The target is a ParE-like toxin domain-containing protein from the Burkholderiaceae, and the sequence used here may represent a single domain of it. The site is a compact stretch in which a short piece of helix leads through loops into strands, placing nonpolar side chains among polar ones. The binder is a helical minibinder of 66 residues. All structures and binding effects described here are inferred by computation, and none has been observed experimentally.

Target sequence: MQQGSEVVRCRKASSRGDTVGAAAERARLKASVAGAAIDLSAAAHLPAVLRRALKVLKRLEEGAHPLSLGAQILVRRGGDFSVPIGYSYRLLVDACTLRPTLFISHETYNGLV

Starting binder sequence: QSPIERGLAAMRSDLERVRDDPEATKTYIRALKLVEKGIKELSEAERREIRRLIEEFERLLREQQQ

The predicted pose of the binder on its target:
């Protein structure tokens, strides 16, 4: 009674839907990070930050201007833009090309500006 | 207030900060011209503010070059 009933419930509840959906989400995030225009490894262990950075990168690829994404202008770096990604990360965008250039922690960012 | 309006307000507050810095002033002028050209939809208020900022930074640059 015990093993067959428990196994059937566990297998039906967990095995196919959860595994496929979760694996698909992890694969999508991993693939998106691997295919990103710039290196996102500064936040490699922070999926929420990675998803935010990828969303901003997608907006930039679609033609959104960095100011519409909340960027600050960096006058001491030729007018490059700095888009905040959460509290602790920045995505830099080239002033002339409007392409993303660097994804860095707030600590690294403070050393540059 | 939109993200664009916040960005323009920050640039306006920088007029005094770049008073002794012609290179930063040139950078603001270039950036504002590129913003005007590059954003598909600007409100009339945003467009007017961009033009005013360009004029104010250009005036500042002329003063810095005297």
């Amino acid at each position: 009674m015990q093993q067959g009933s428990e196994v059937v419930r566990c297998r039906k509840a967990s095995s196919r839907g959860d595994t496929v959906g979760a694996a698909a989400e992890r694969a999508r995030l991993k693939a998106s990070v691997a295919g990103a225009a710039i290196d996102l490894s500064a936040a490699a262990h922070l999926p929420a930050v990675l998803r935010r950075a990828l969303k901003v990168l997608k907006r930039l690829e679609e033609g959104a201007h960095p100011l519409s994404l909340g960027a600050q202008i960096l006058v001491r770096r030729g007018g490059d833009f700095s888009v905040p990604i959460g509290y602790s990360y920045r995505l830099l965008v080239d002033a002339c090309t409007l392409r993303p250039t660097l994804f860095i922690s707030h600590e690294t960012y403070n050393g540059l500006v | 207030q939109s993200p664009i309006e916040r960005g323009l307000a920050a640039m306006r507050s920088d007029l005094e900060r770049v008073r002794d810095d012609p290179e930063a002033t040139k950078t603001y002028i270039r950036a504002l011209k590129l913003v005007e050209k590059g954003i598909k939809e600007l409100s009339e208020a945003e467009r007017r503010e961009i033009r005013r900022l360009i004029e104010e930074f250009e005036r500042l640059l002329r003063e810095q070059q005297q």

In the starting complex, the binder's first helix sets P3 and I4 against target S68, and M11 against target L67 and I73. Loop residue D21 forms a salt bridge with target R76. On the second helix, A24, T27 and Y28 gather around target V75, with Y28 also reaching I73, while V35 rests on L67. Just beyond this helix, I39 meets target H65. Each mutant is made from, and compared with, the best design so far, called the parent. Changes always refer to binder residues.

Following I4E/Y28W, the complex is predicted to show impaired binding. In the parent, I4 lies against target S68 and Y28 against I73 and V75, but the mutant cannot be placed on the target with confidence. A carboxylate replacing a nonpolar contact and a larger ring at position 28 are both plausible liabilities, and this pair does not separate them. The parent is kept.

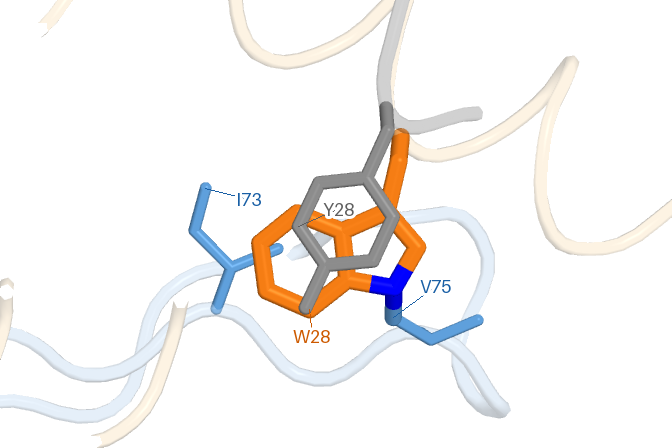
Y28W beside target I73 and V75, with the old side chain in gray, the new one in orange and target residues in blue. In every panel, a dashed line is a polar contact in that particular model; the text counts only contacts that most of the models share.

With P3A/V35G in place, the binder is predicted to outbind the parent by a wide margin. Position 3 moves from target S68 to L69, and G35 only grazes H65 and L67, where valine had packed against L67. The first helix also rearranges its contacts: I4 trades S68 for L67, M11 leaves L67, and both A10 and M11 reach Q72. Removing bulk may let the helices settle more favorably, although neither change can be credited alone. This mutant becomes the parent.

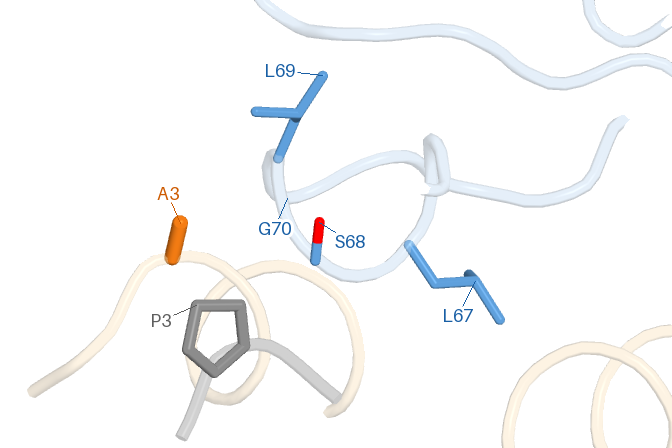
P3A with target L67, S68, L69 and G70.

The sequence containing D21Y/A31H is expected to bind far more loosely, and it yields no reliable pose. The first change removes the loop's salt bridge to target R76. The second puts a polar ring where a methyl group on the second helix sat against I73. Lost charge pairing, crowding or both could be responsible, and neither change is retained.

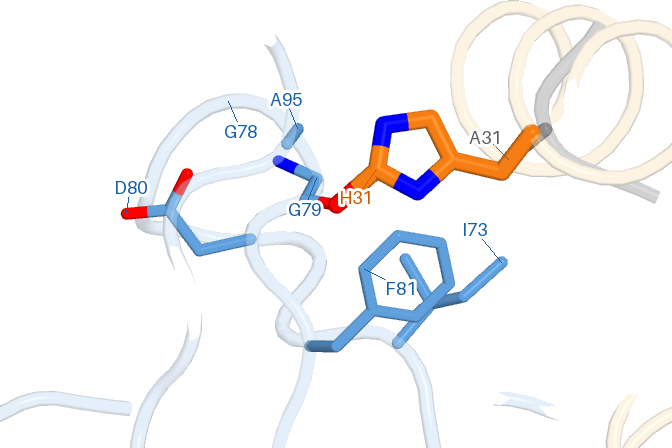
A31H with target I73, G78, G79, D80, F81 and A95.

Following G35Q, modelled binding is severely impaired. The parent's glycine lies close to target H65 and L67 while hardly engaging them, and with glutamine no dependable complex emerges. Because this is a single change, the loss belongs to position 35. The likely reading is that the second helix approaches too closely here to accommodate a long polar side chain, so glycine stays.

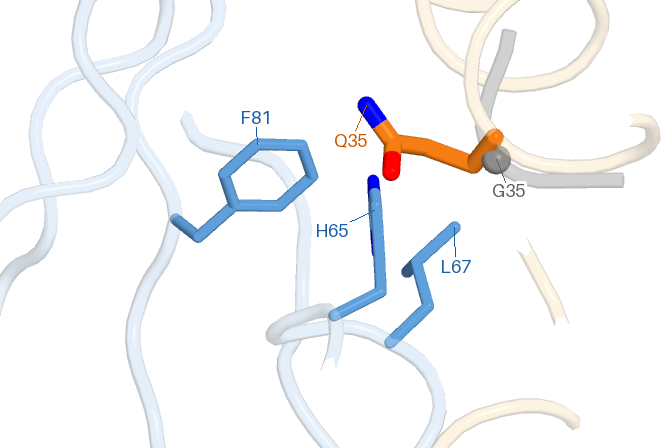
G35Q laid onto the earlier design's pose, with target H65, L67 and F81.

With R17Y/A24S in place, the binder appears in the model to fall far short of the parent, and its position on the target becomes uncertain. R17, on the first helix, has no consistent target contact, whereas A24 packs against V75. A hydroxyl beside that nonpolar side chain may be unfavorable, but an indirect effect of the tyrosine cannot be excluded. Both changes are discarded.

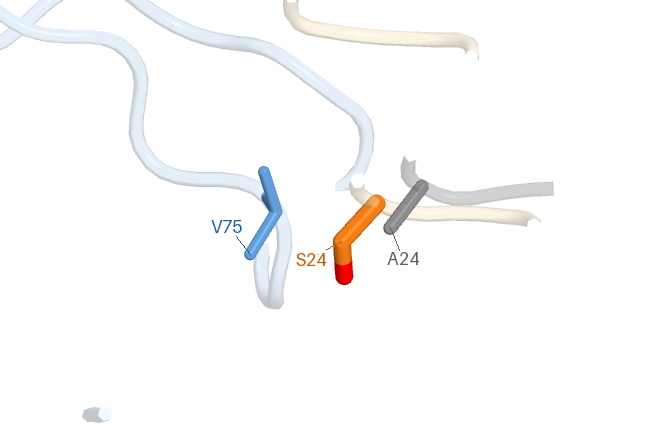
A24S beside target V75.

The sequence containing Y28W/I39L is predicted to bind much more loosely. Y28 normally covers target I73 and V75 and I39 leans on H65, but the mutant has no trustworthy pose. Both changes preserve hydrophobic character, which suggests that shape matters as well. Tryptophan at 28 has now appeared in two weaker mutants, each time with a companion change, and the parent again stands.

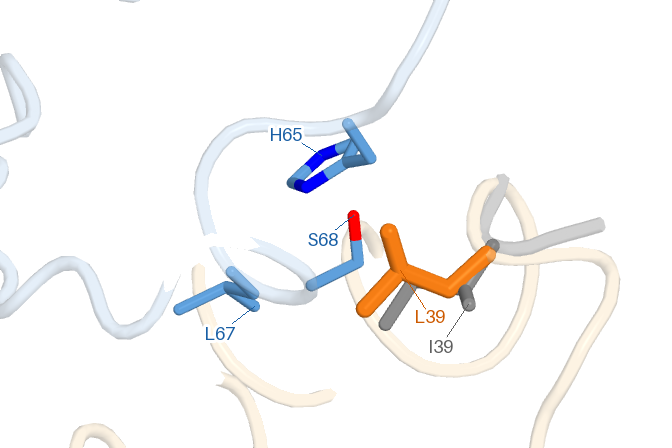
I39L laid onto the earlier design's pose, with target H65, L67 and S68.

Following G35D/I39V, the computed complex shows greatly impaired binding and no well-defined arrangement. Aspartate introduces a charge where glycine skirted target H65 and L67, and valine shortens the side chain that lay on H65. The result agrees with G35Q in suggesting that polar bulk suits position 35 poorly, although the valine may contribute. The pair is set aside.

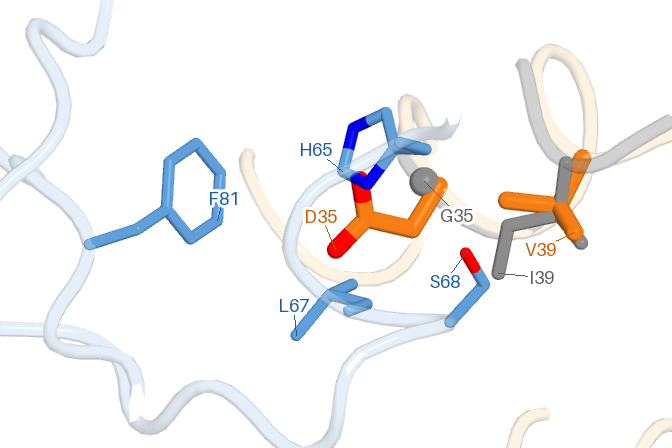
G35D/I39V laid onto the earlier design's pose, with target H65, L67, S68 and F81.

With A10P/I39M in place, the binder is expected to underperform the parent badly. M39 extends the loop's contact from target H65 to L67 and S68 as well. On the first helix, however, P10 scarcely reaches Q72, M11 loses Q72, and I4 slips from L67 back to S68. Proline lacks the backbone NH that a helix needs, so distortion there may outweigh any benefit from the methionine. Neither change goes forward.

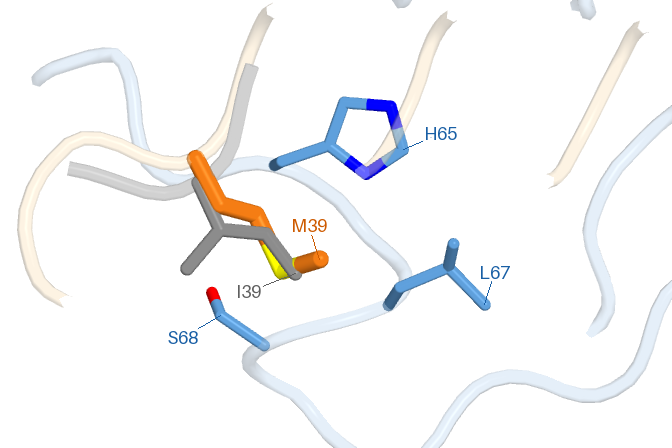
I39M with target H65, L67 and S68.

The sequence containing I4F/M11F binds far more loosely in the prediction, with no credible pose. The parent's I4 rests on target L67, and its M11 on Q72 and I73. Two rigid aromatic rings on the same face of the first helix may simply hold it too far from the target, though either could be the main obstacle. The parent is unchanged.

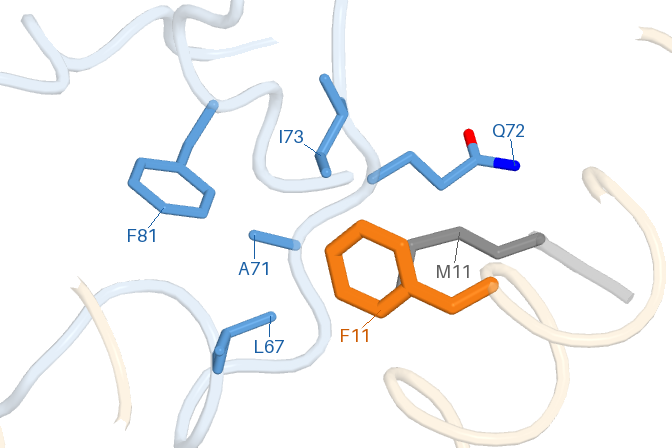
M11F with target L67, A71, Q72, I73 and F81.

Following M11N, the complex is predicted to show improved binding. Asparagine keeps methionine's packing against target Q72 and I73 and adds hydrogen bonds to the backbone of A71 and I73. Its short amide can both donate and accept, which plausibly suits exposed backbone groups that methionine leaves unpaired. Elsewhere, binder D14 gains a hydrogen bond to Q72 and A31 reaches F81, while I4 loses L67. The mutant is adopted as the new parent.

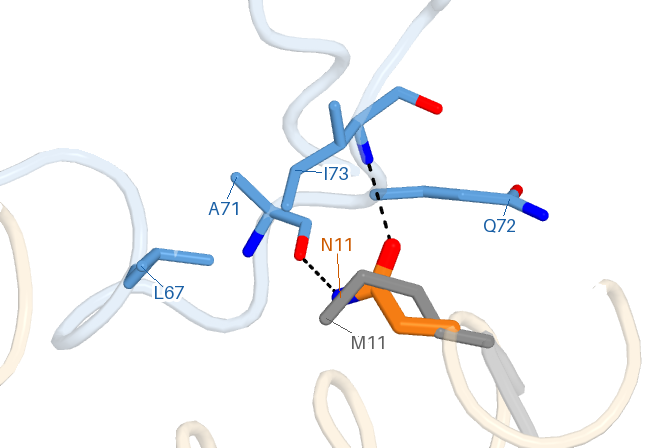
M11N with target L67, A71, Q72 and I73.

With A3H/T27A in place, the binder appears by computation to be much weaker than the parent. Yet position 3 still meets target L69, and position 27 still meets V75. The one new feature is that binder R17 comes close to target R76, an unfavorable pairing of positive charges. That repulsion may contribute, but the contacts do not fully explain so large a loss. The changes are dropped.

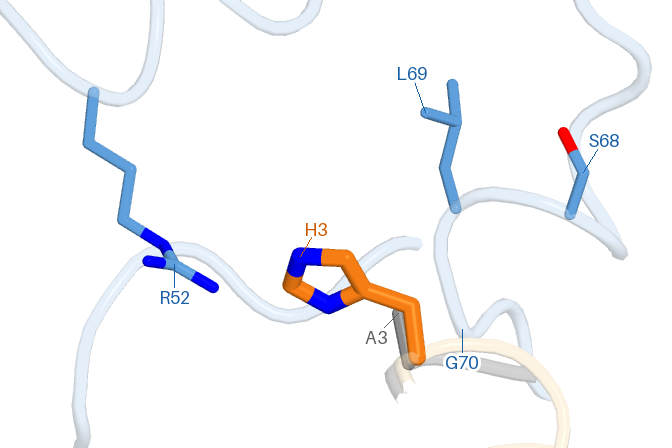
A3H with target R52, S68, L69 and G70.

The sequence containing Y28W/L34A is modelled as binding far more loosely. W28 packs against target I73 and V75 as tyrosine does, and position 34 on the second helix only brushes H65 before and after, so the contacts offer no explanation. All three mutants carrying Y28W are predicted to be weaker, which casts suspicion on the larger ring without isolating it. Y28 and L34 remain.

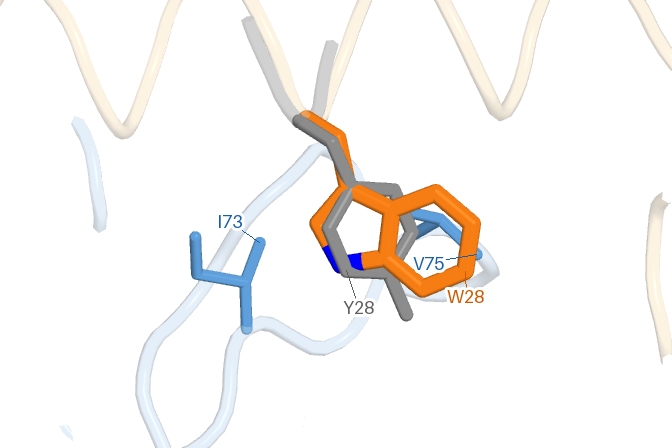
Y28W with target I73 and V75.

Following R19K, predicted binding is essentially unchanged. Neither arginine nor lysine at this loop position makes a lasting contact with the target, and the change preserves the positive charge. A neutral result is reasonable for so conservative a replacement away from the interface, and the parent keeps R19.

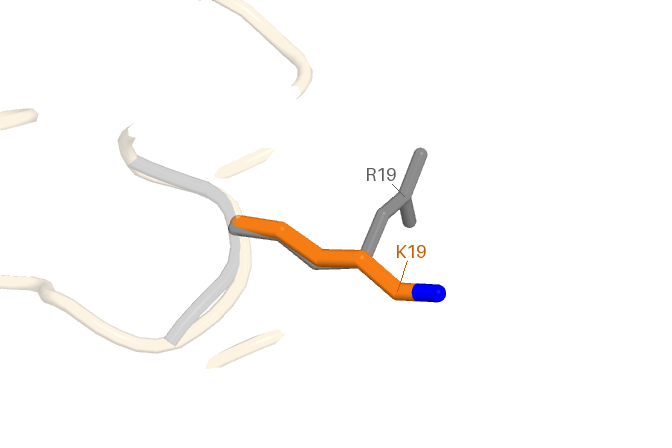
R19K, with no target residue near enough to be drawn.

With G38N/I39R in place, the binder is predicted to fall well below the parent. I39, which in the current parent lies across target H65, L67 and S68, gives way to an arginine with no stable contact. Position 38 shifts from a faint touch on H65 to one on L98, binder E41 picks up A64, and N11 loses its packing on Q72. Loss of the nonpolar contact at 39 is a likely cause, although asparagine may also disturb the end of the helix. The mutant is not pursued.

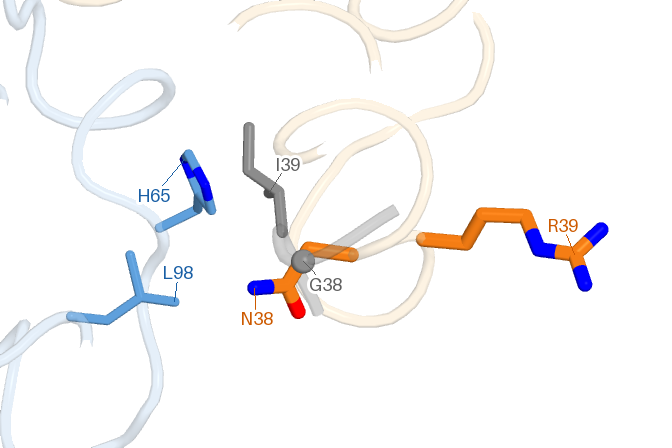
G38N/I39R with target H65 and L98, the old binder laid onto the new pose.

The sequence containing I4L/A31V is expected to bind the target more tightly. Leucine keeps isoleucine's contact with target S68 and adds L67, while valine occupies alanine's place against I73 and F81 with more nonpolar surface. Both changes plausibly improve the fit through modest adjustments of shape, though their shares cannot be separated. They are carried forward together in the new parent.

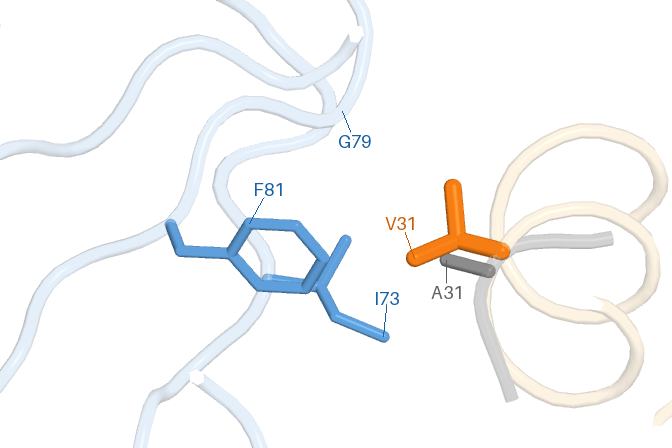
A31V with target I73, G79 and F81.

Following L4A/R30K, the modelled complex shows impaired binding. Alanine still touches target S68 but no longer reaches L67, and lysine gives up the marginal contact that R30 made with G78. The shortened side chain at position 4 seems the likelier cause, since it undoes the contact that leucine had added. L4 and R30 are kept.

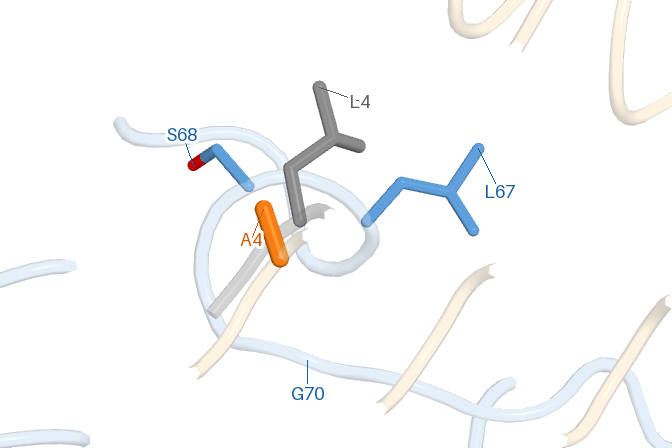
L4A with target L67, S68 and G70.

With A3E/R30A in place, the binder appears in the prediction to match the parent. Glutamate lies against target L69 just as alanine does, perhaps with its charged tip in solvent, and A30 loses the slight touch on G78. This tolerance suggests that R30 contributes little, and it supports attributing the preceding loss mainly to L4A. With no clear gain, the parent is retained.

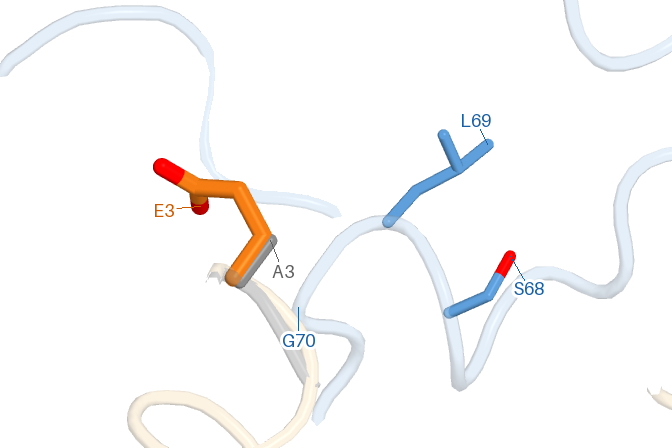
A3E with target S68, L69 and G70.

The sequence containing A24G/Y28M is predicted to bind about as tightly as the parent. Methionine takes over tyrosine's packing on target I73 and V75, while glycine all but loses V75. Binder T27 also leaves V75 and the hydrogen bond from D14 to Q72 disappears, but V18 gains a contact with V75. These shifts may offset one another, and an aromatic ring at 28 seems dispensable in this setting. The parent stays in place.

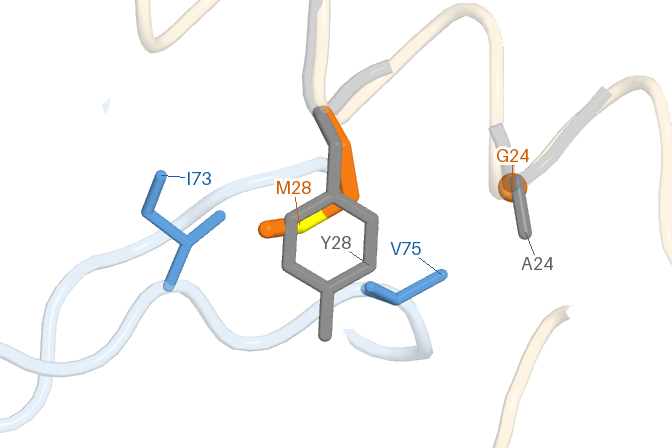
A24G/Y28M with target I73 and V75.

Following N11K/R17Y, computed binding is strongly impaired. Lysine retains a hydrogen bond to the backbone of target A71 and still packs on I73, but it loses the backbone bond to I73 and the contact with Q72. The contacts of A3 with L69 and of D14 with Q72 also vanish, while position 17 exchanges a faint touch on V75 for one on R76. Lysine can only donate hydrogen bonds, so it is probably a poor substitute for the amide, although R17Y, present in both this and an earlier weaker mutant, may share the responsibility. Neither change is kept.

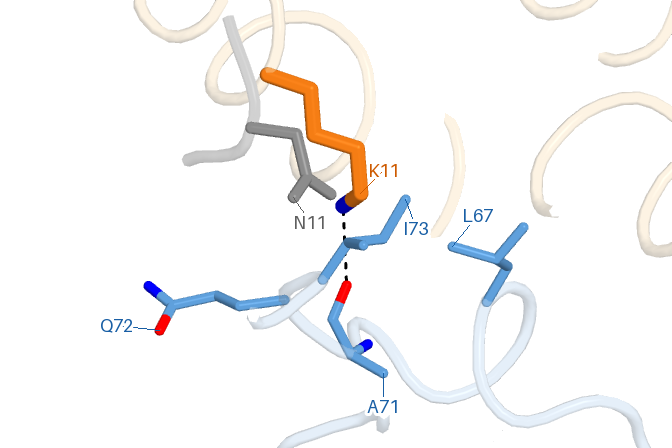
N11K with target L67, A71, Q72 and I73.

The best design overall is therefore the parent established by I4L/A31V, which carries P3A/I4L/M11N/A31V/V35G. It is predicted to bind far better than the starting design, and its interface is modelled with confidence.

Final binder sequence: QSALERGLAANRSDLERVRDDPEATKTYIRVLKLGEKGIKELSEAERREIRRLIEEFERLLREQQQ

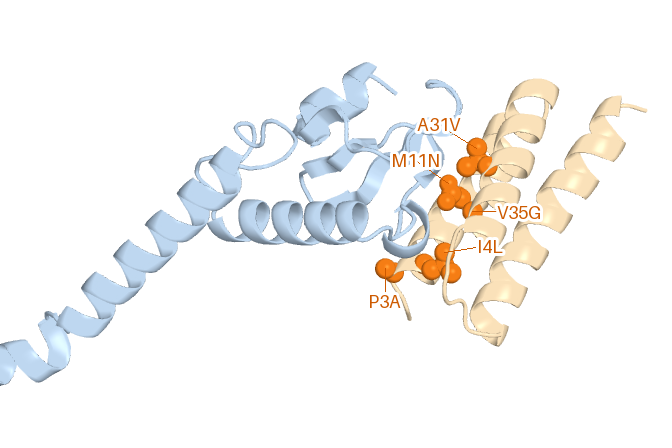
The whole final complex, with the target in pale blue, the binder in pale orange and the side chains that differ from the start as orange spheres.

The predictions favor a binder that combines one precise polar contact with closely fitted nonpolar packing. On the first helix, position 11 is best served by asparagine, which bonds to the backbone of target A71 and I73, with D14 nearby bonding to Q72. Position 4 favors leucine, which reaches target L67 and S68, whereas position 3 accepts alanine or glutamate against L69. On the second helix, Y28, V31 and L32 surround target I73, with V31 also meeting F81, and A24, T27 and Y28 cover V75. These positions appear to suit small to medium, largely nonpolar side chains, with tyrosine or methionine at 28. Glycine is favored at 35, and isoleucine at 39 against target H65 and S68.

The clearest feature to avoid is a long polar side chain at position 35. With less certainty, because the changes came in pairs, the predictions also disfavor tryptophan at 28, histidine at 31, phenylalanine at 4 or 11, lysine at 11, tyrosine at 17, arginine at 39 and proline in the middle of the first helix.